Side-chain changes in a minibinder against a toxin-antitoxin repressor

The surface covered by the binder spans the target's N-terminal strand, the faces of two helices, and neighbouring strands and loops. The target is the cytotoxic translational repressor of a toxin-antitoxin stability system from Actinomycetota, and the binder is a 64-residue chain with two helices. All complexes described here are computed models, and the outcomes drawn from them are predictions rather than measurements.

Target sequence: MPTYESLAHFLRDWKGLTAAQKTAFLVAVAQFVADLRAGQGFRRGLRAKRMQGHPDIWEMTWAPDGRATFSYGTTPQHGEPHIVWRRIGTHDIFGRP

Starting binder sequence: QRKKYSFKLFLKDLAEAIAEYLAKNGPQDEEPFDISKLDKKSQKKIEKALKKAVKQFEKEEAKQ

The two are predicted to dock like this:
């Protein structure tokens, strides 16, 4: 099972979300984790890709205006991905990933 | 120091509810999964699992 941790910035961003936004993100995370486990890449609707200018930072989409950034961190178990959640919000987070 | 968590801790019921829906209705292709488009029974089941998942996620992060 994949693992995660959250940066302090992510937790601050999270507190600013509405309940509807929080639930939309977790729906997307369920799919995100299923794709991580399958090992076949992320489904198209998540629009997961590396950020321009930040080769170690990835972005994903959880709502029409909802974005999150993450990086891969040191895994606690070999072969299991570890996700570091960096920022969550709208497109504006890309200026401060 | 940040603690590393398994996604299993808060996604169990949510992942089951979404997997059951996708098994019946096929994969979502174009957009993030939209629960508002489901039948009422599936929406209620997934919304219940979502409330639990949010509470569990915030509970685990509060341990930092």
């Amino acid at each position: 099972m994949p693992t995660y941790e959250s940066l302090a910035h992510f937790l601050r961003d999270w507190k600013g979300l509405t309940a509807a936004q929080k639930t939309a993100f977790l729906v997307a995370v369920a799919q995100f984790v299923a794709d991580l486990r399958a090992g076949q890449g992320f489904r198209r609707g998540l629009r997961a890709k590396r950020m321009q200018g930040h080769p170690d930072i990835w972005e994903m989409t959880w709502a029409p205006d909802g974005r999150a950034t993450f990086s891969y961190g040191t895994t606690p178990q070999h072969g299991e991905p570890h996700i570091v959640w960096r920022r969550i919000g709208t497109h504006d987070i890309f200026g401060r990933p | 120091q940040r603690k590393k968590y398994s996604f299993k801790l808060f996604l169990k019921d949510l992942a089951e509810a979404i997997a059951e829906y996708l098994a019946k209705n096929g994969p979502q292709d174009e957009e993030p999964f939209d629960i508002s488009k489901l039948d009422k029974k599936s929406q209620k089941k997934i919304e219940k699992a979502l409330k639990k998942a949010v509470k569990q996620f915030e509970k685990e992060e509060a341990k930092q």

Each step alters the running best, initially the starting binder, and changes are carried forward only where stated.

1. K4Y replaces a binder loop lysine that hydrogen-bonds to the backbone of target T74 and lies against P76 and H82. With this change, the complex is predicted to form about as readily. The tyrosine touches target T3 and P76 but makes no hydrogen bond, which suggests that the bond contributes little or that the new packing offsets its loss.

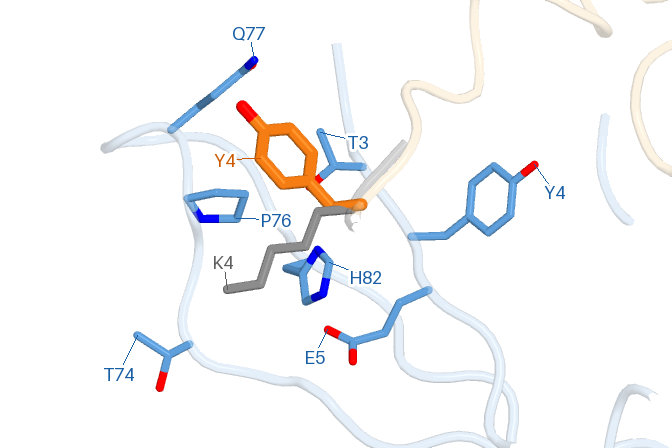
K4Y near target T3, T74, P76 and H82, with the old side chain gray, the new one orange and target residues blue. Each close-up shows one of several predicted models, with close polar atoms joined by dashes; a bond that most other predictions lack is treated as absent in the text.

2. F7V and L11Y alter the binder's first helix, where F7 nestles among target P2, T3, Y4, V29, V33, I83 and W85, and binder L11 meets target V29, A30 and V33. This variant is a weaker predicted binder. No reliable pose emerges, so an underfilled pocket and a crowded tyrosine are only possible explanations.

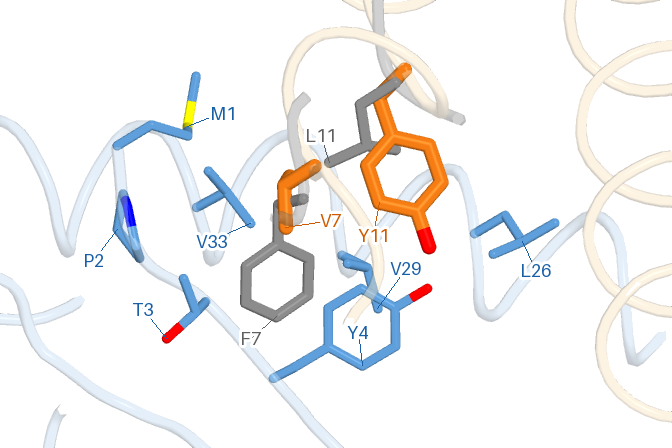
F7V and L11Y near target P2, Y4, V29 and V33.

3. S6A changes a loop serine that grazes target residues M1 to Y4, and L50P a second-helix leucine resting on target T23, L26 and V27. With both in place, the binder is expected to fall far short of the running best. Its placement is uncertain. Proline plausibly disrupts the helix, although its effect is not isolated.

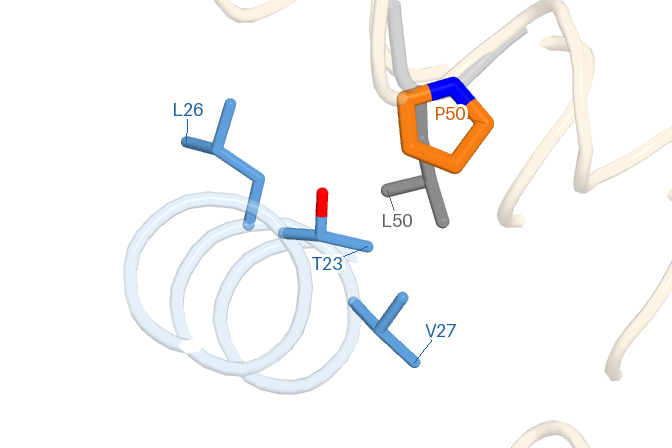
L50P beside target T23, L26 and V27.

4. K4T again replaces the lysine that reaches target T74, P76 and H82. If the binder undergoes this change, the modelled complex forms about as readily. Threonine contacts target T3, P76 and H82 without the hydrogen bond, supporting the inference that this position is tolerant.

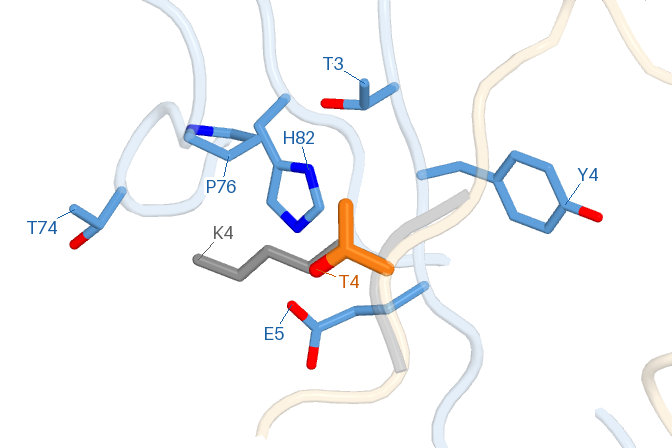
K4T near target T3, T74, P76 and H82.

5. F7V shrinks the ring lodged between the target's N-terminus and W85, while L14F enlarges a leucine touching target L26 and A30. The pair gives a far weaker binder by prediction, with no dependable pose. Both variants containing F7V fare poorly, which casts suspicion on it, but neither tests it alone.

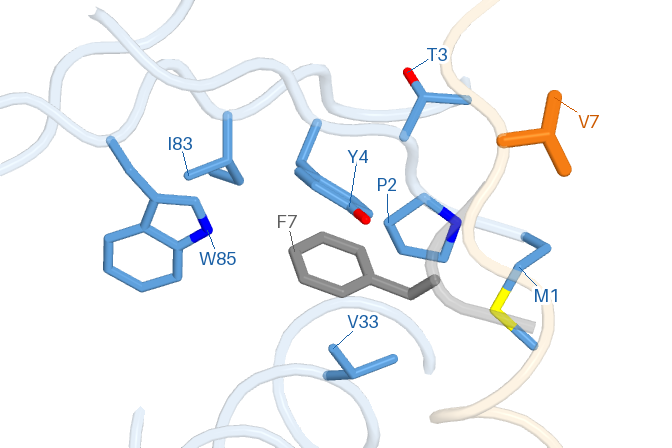
F7V overlaid on the earlier pose, among target P2, Y4, V33, I83 and W85.

6. Y5F removes the hydroxyl from a loop tyrosine that lies against target Y4 and pairs with it through a backbone hydrogen bond. With Y5F in place, the binder is predicted to outperform the running best, and the change is kept. Phenylalanine makes the same contacts, so these do not explain the gain.

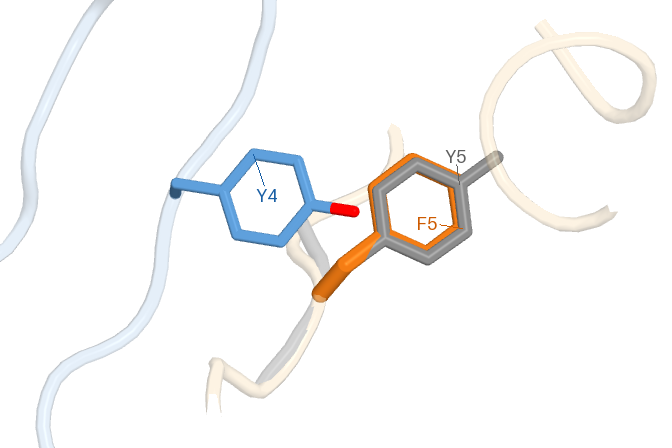
Y5F beside target Y4.

7. F33Q replaces a ring in the binder's connecting loop that covers target V27 and Q31. After this change, the complex is expected to form less readily. Glutamine only brushes those residues, and its polar amide is probably a poor partner for the nonpolar valine.

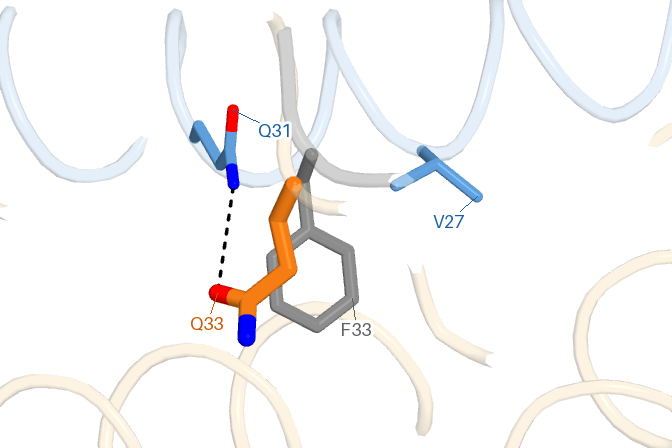
F33Q beside target V27 and Q31.

8. F10K puts a charge in the binder's first helix, replacing a ring that touches target Y4 and L26. This variant is computed to be a weaker binder. Lysine finds no stable contact, and binder L11 loses target V33. A charge seems ill suited to this nonpolar patch.

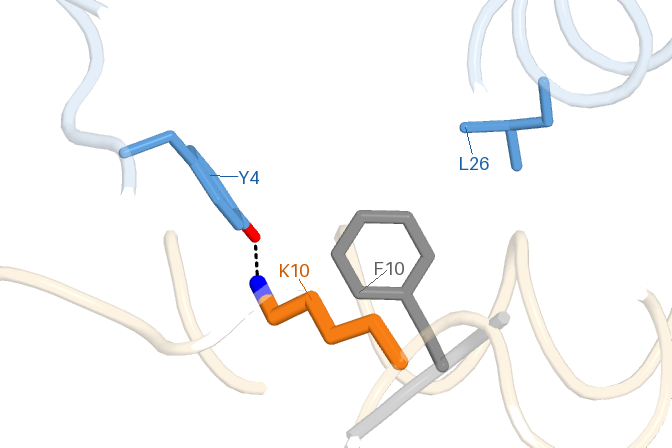
F10K near target Y4 and L26.

9. F5W, I35K and E58M are made together. Binder F5 pairs with target Y4, binder I35 touches target V27, and binder E58 forms a hydrogen bond to target W14 and a salt bridge to K22. The variant is predicted to underperform the running best by a wide margin. Without a trustworthy pose, added bulk, misplaced charge and lost polar bonds all remain candidate causes.

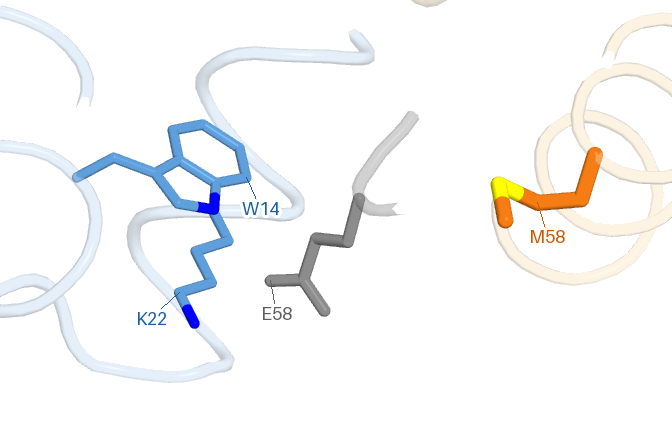
E58M overlaid on the earlier pose, beside target W14 and K22.

10. F7W enlarges the ring in the pocket that includes target P2, V33, I83 and W85. If the binder takes this change, the modelled complex forms less readily. Tryptophan keeps most contacts but loses target I83 and the backbone hydrogen bond to P2, suggesting that it is too large to sit as phenylalanine does.

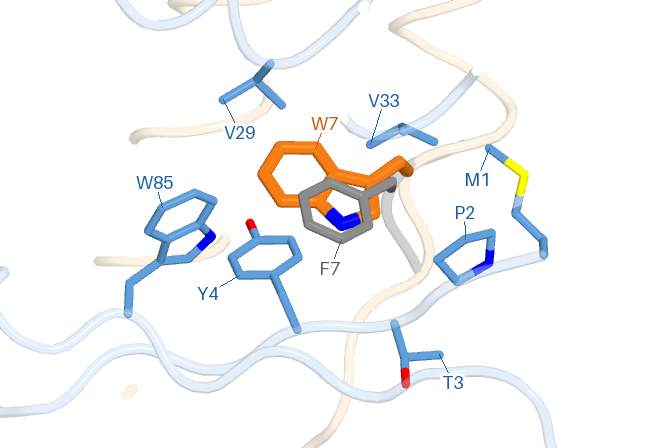
F7W among target P2, Y4, V29, V33 and W85.

11. E61L replaces a glutamate late in the second helix that hydrogen-bonds to target S6 and touches target L11. The variant is a far stronger predicted binder and becomes the running best. Leucine settles against target F10, L11 and W14, while binder F57 gains target F25 and binder E60 hydrogen-bonds to target Y4. This hydrophobic patch probably favors leucine because burying it carries no cost of stripping water from a charge.

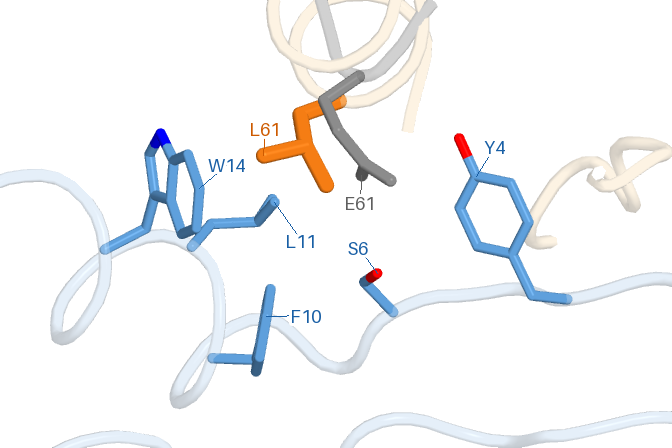
E61L near target S6, F10, L11 and W14.

12. R2Q removes an arginine that forms a salt bridge with target E5 and touches L7, while L22E replaces a first-helix leucine that scarcely reaches target R43. With both in place, the binder is expected to outperform the running best, and both are carried forward. Glutamine still touches target E5, and the new glutamate forms a salt bridge with target R43, which binder D29 now also contacts. The new charge pair may outweigh the lost one, but the changes are not separated.

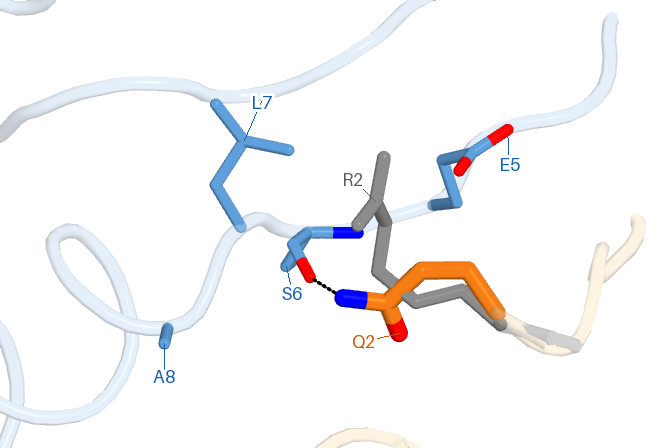
R2Q beside target E5 and L7.

13. Q2R, F10V and E31D alter a glutamine touching target E5, a ring against target Y4, L26 and V29, and a loop glutamate skimming target G45. The complex is predicted to form more readily, and all three are kept. Arginine regains its salt bridge to target E5, aspartate forms one with target R47, and valine makes only marginal contact. The charge pairs may supply the gain, though neither is isolated. Binder position 10 evidently can do without a ring here, so charge may have been the difficulty in step 8.

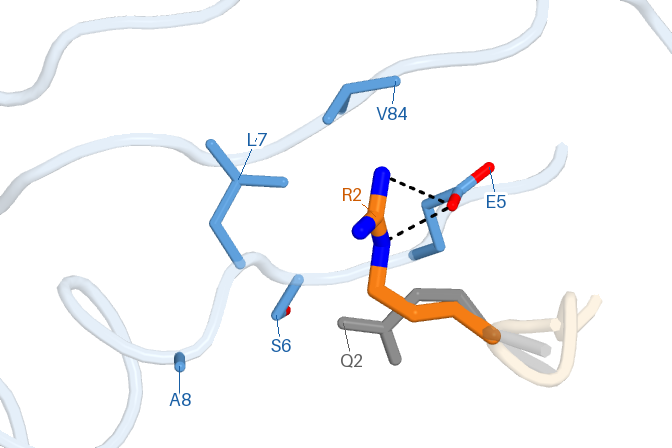
Q2R near target E5, S6 and L7.

14. E60N replaces a second-helix glutamate that hydrogen-bonds to target Y4. This variant is computed to be about as effective a binder, and the running best stands. Asparagine preserves the bond, which apparently needs no charge.

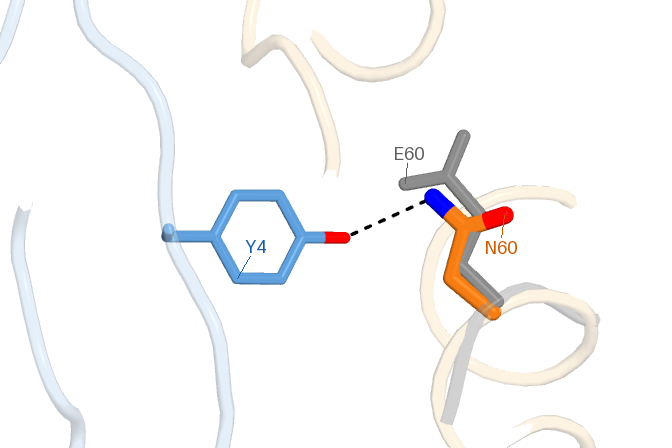
E60N beside target Y4.

15. V54K replaces a second-helix valine resting on target L26. With V54K in place, the binder roughly matches the running best in predicted binding and is not adopted. Lysine touches target K22 and L26, perhaps using its hydrocarbon stem while its charge stays in solvent.

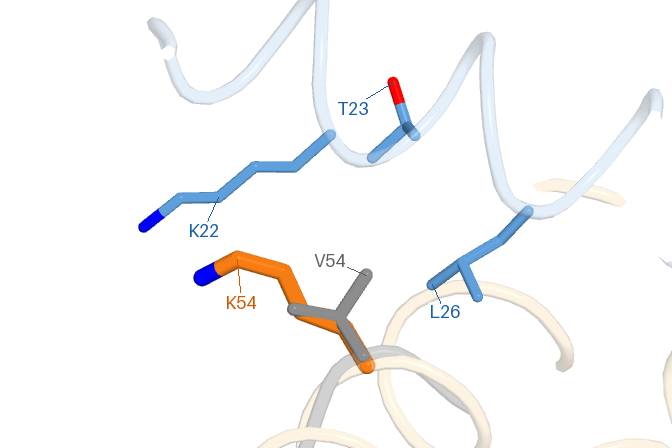
V54K near target K22, T23 and L26.

16. D31L removes the loop aspartate paired with target R47. If the binder undergoes this change, the complex is expected to form less readily. Leucine touches target G45 and L46, but the salt bridge disappears, as do the bonds from binder D29 to target R43 and from binder E30 to target R47. The new packing apparently cannot replace this polar network.

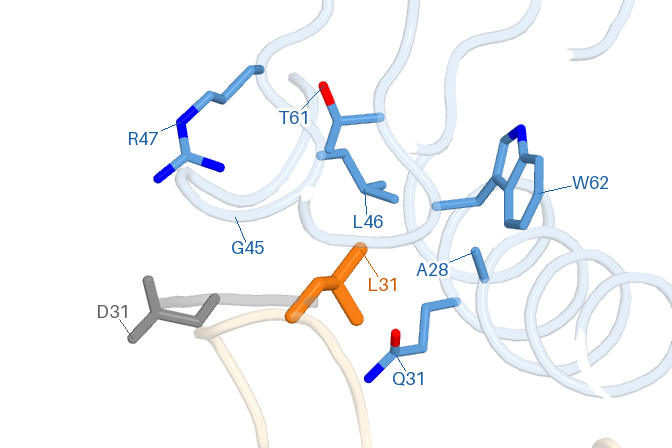
D31L near target G45, L46 and R47.

The best design overall comes from step 13. It differs from the start by Y5F, F10V, L22E, E31D and E61L, and is predicted to bind far better, with a confidently modelled interface.

Final binder sequence: QRKKFSFKLVLKDLAEAIAEYEAKNGPQDEDPFDISKLDKKSQKKIEKALKKAVKQFEKELAKQ

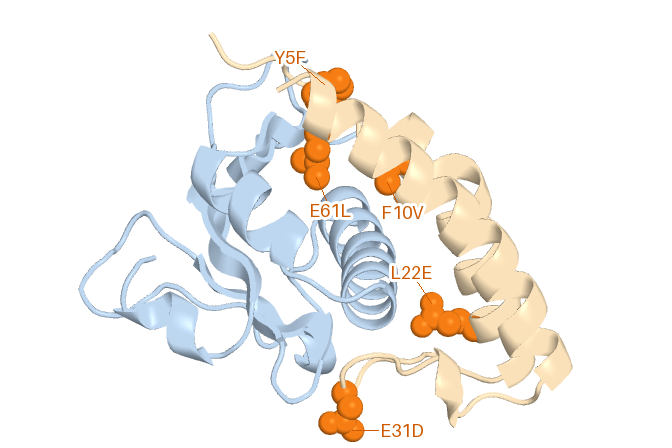
The final complex, with the target pale blue, the binder pale orange and side chains that differ from the start as orange spheres.

The predictions favor a hydrophobic interface bordered by complementary charges. On the binder, phenylalanine suits position 7, in the pocket by target I83 and W85, as well as position 5 against target Y4 and position 33 over target V27. Leucine at binder position 61, facing target F10, L11 and W14, gives the clearest single gain. Binder L11, L14, I35, L50, F57 and E58 also line the interface, although none is tested alone. At the edges, the models favor acidic residues at binder positions 22, 29 and 31 facing target R43 and R47, with the firmest evidence at 31, and accommodate arginine at position 2 opposite target E5. Binder positions 4, 54 and 60 tolerate the alternatives tried. The predictions argue against resizing the ring at 7, placing lysine at 10 or glutamine at 33, trading the acid at 31 for leucine and, less certainly, putting proline in the second helix.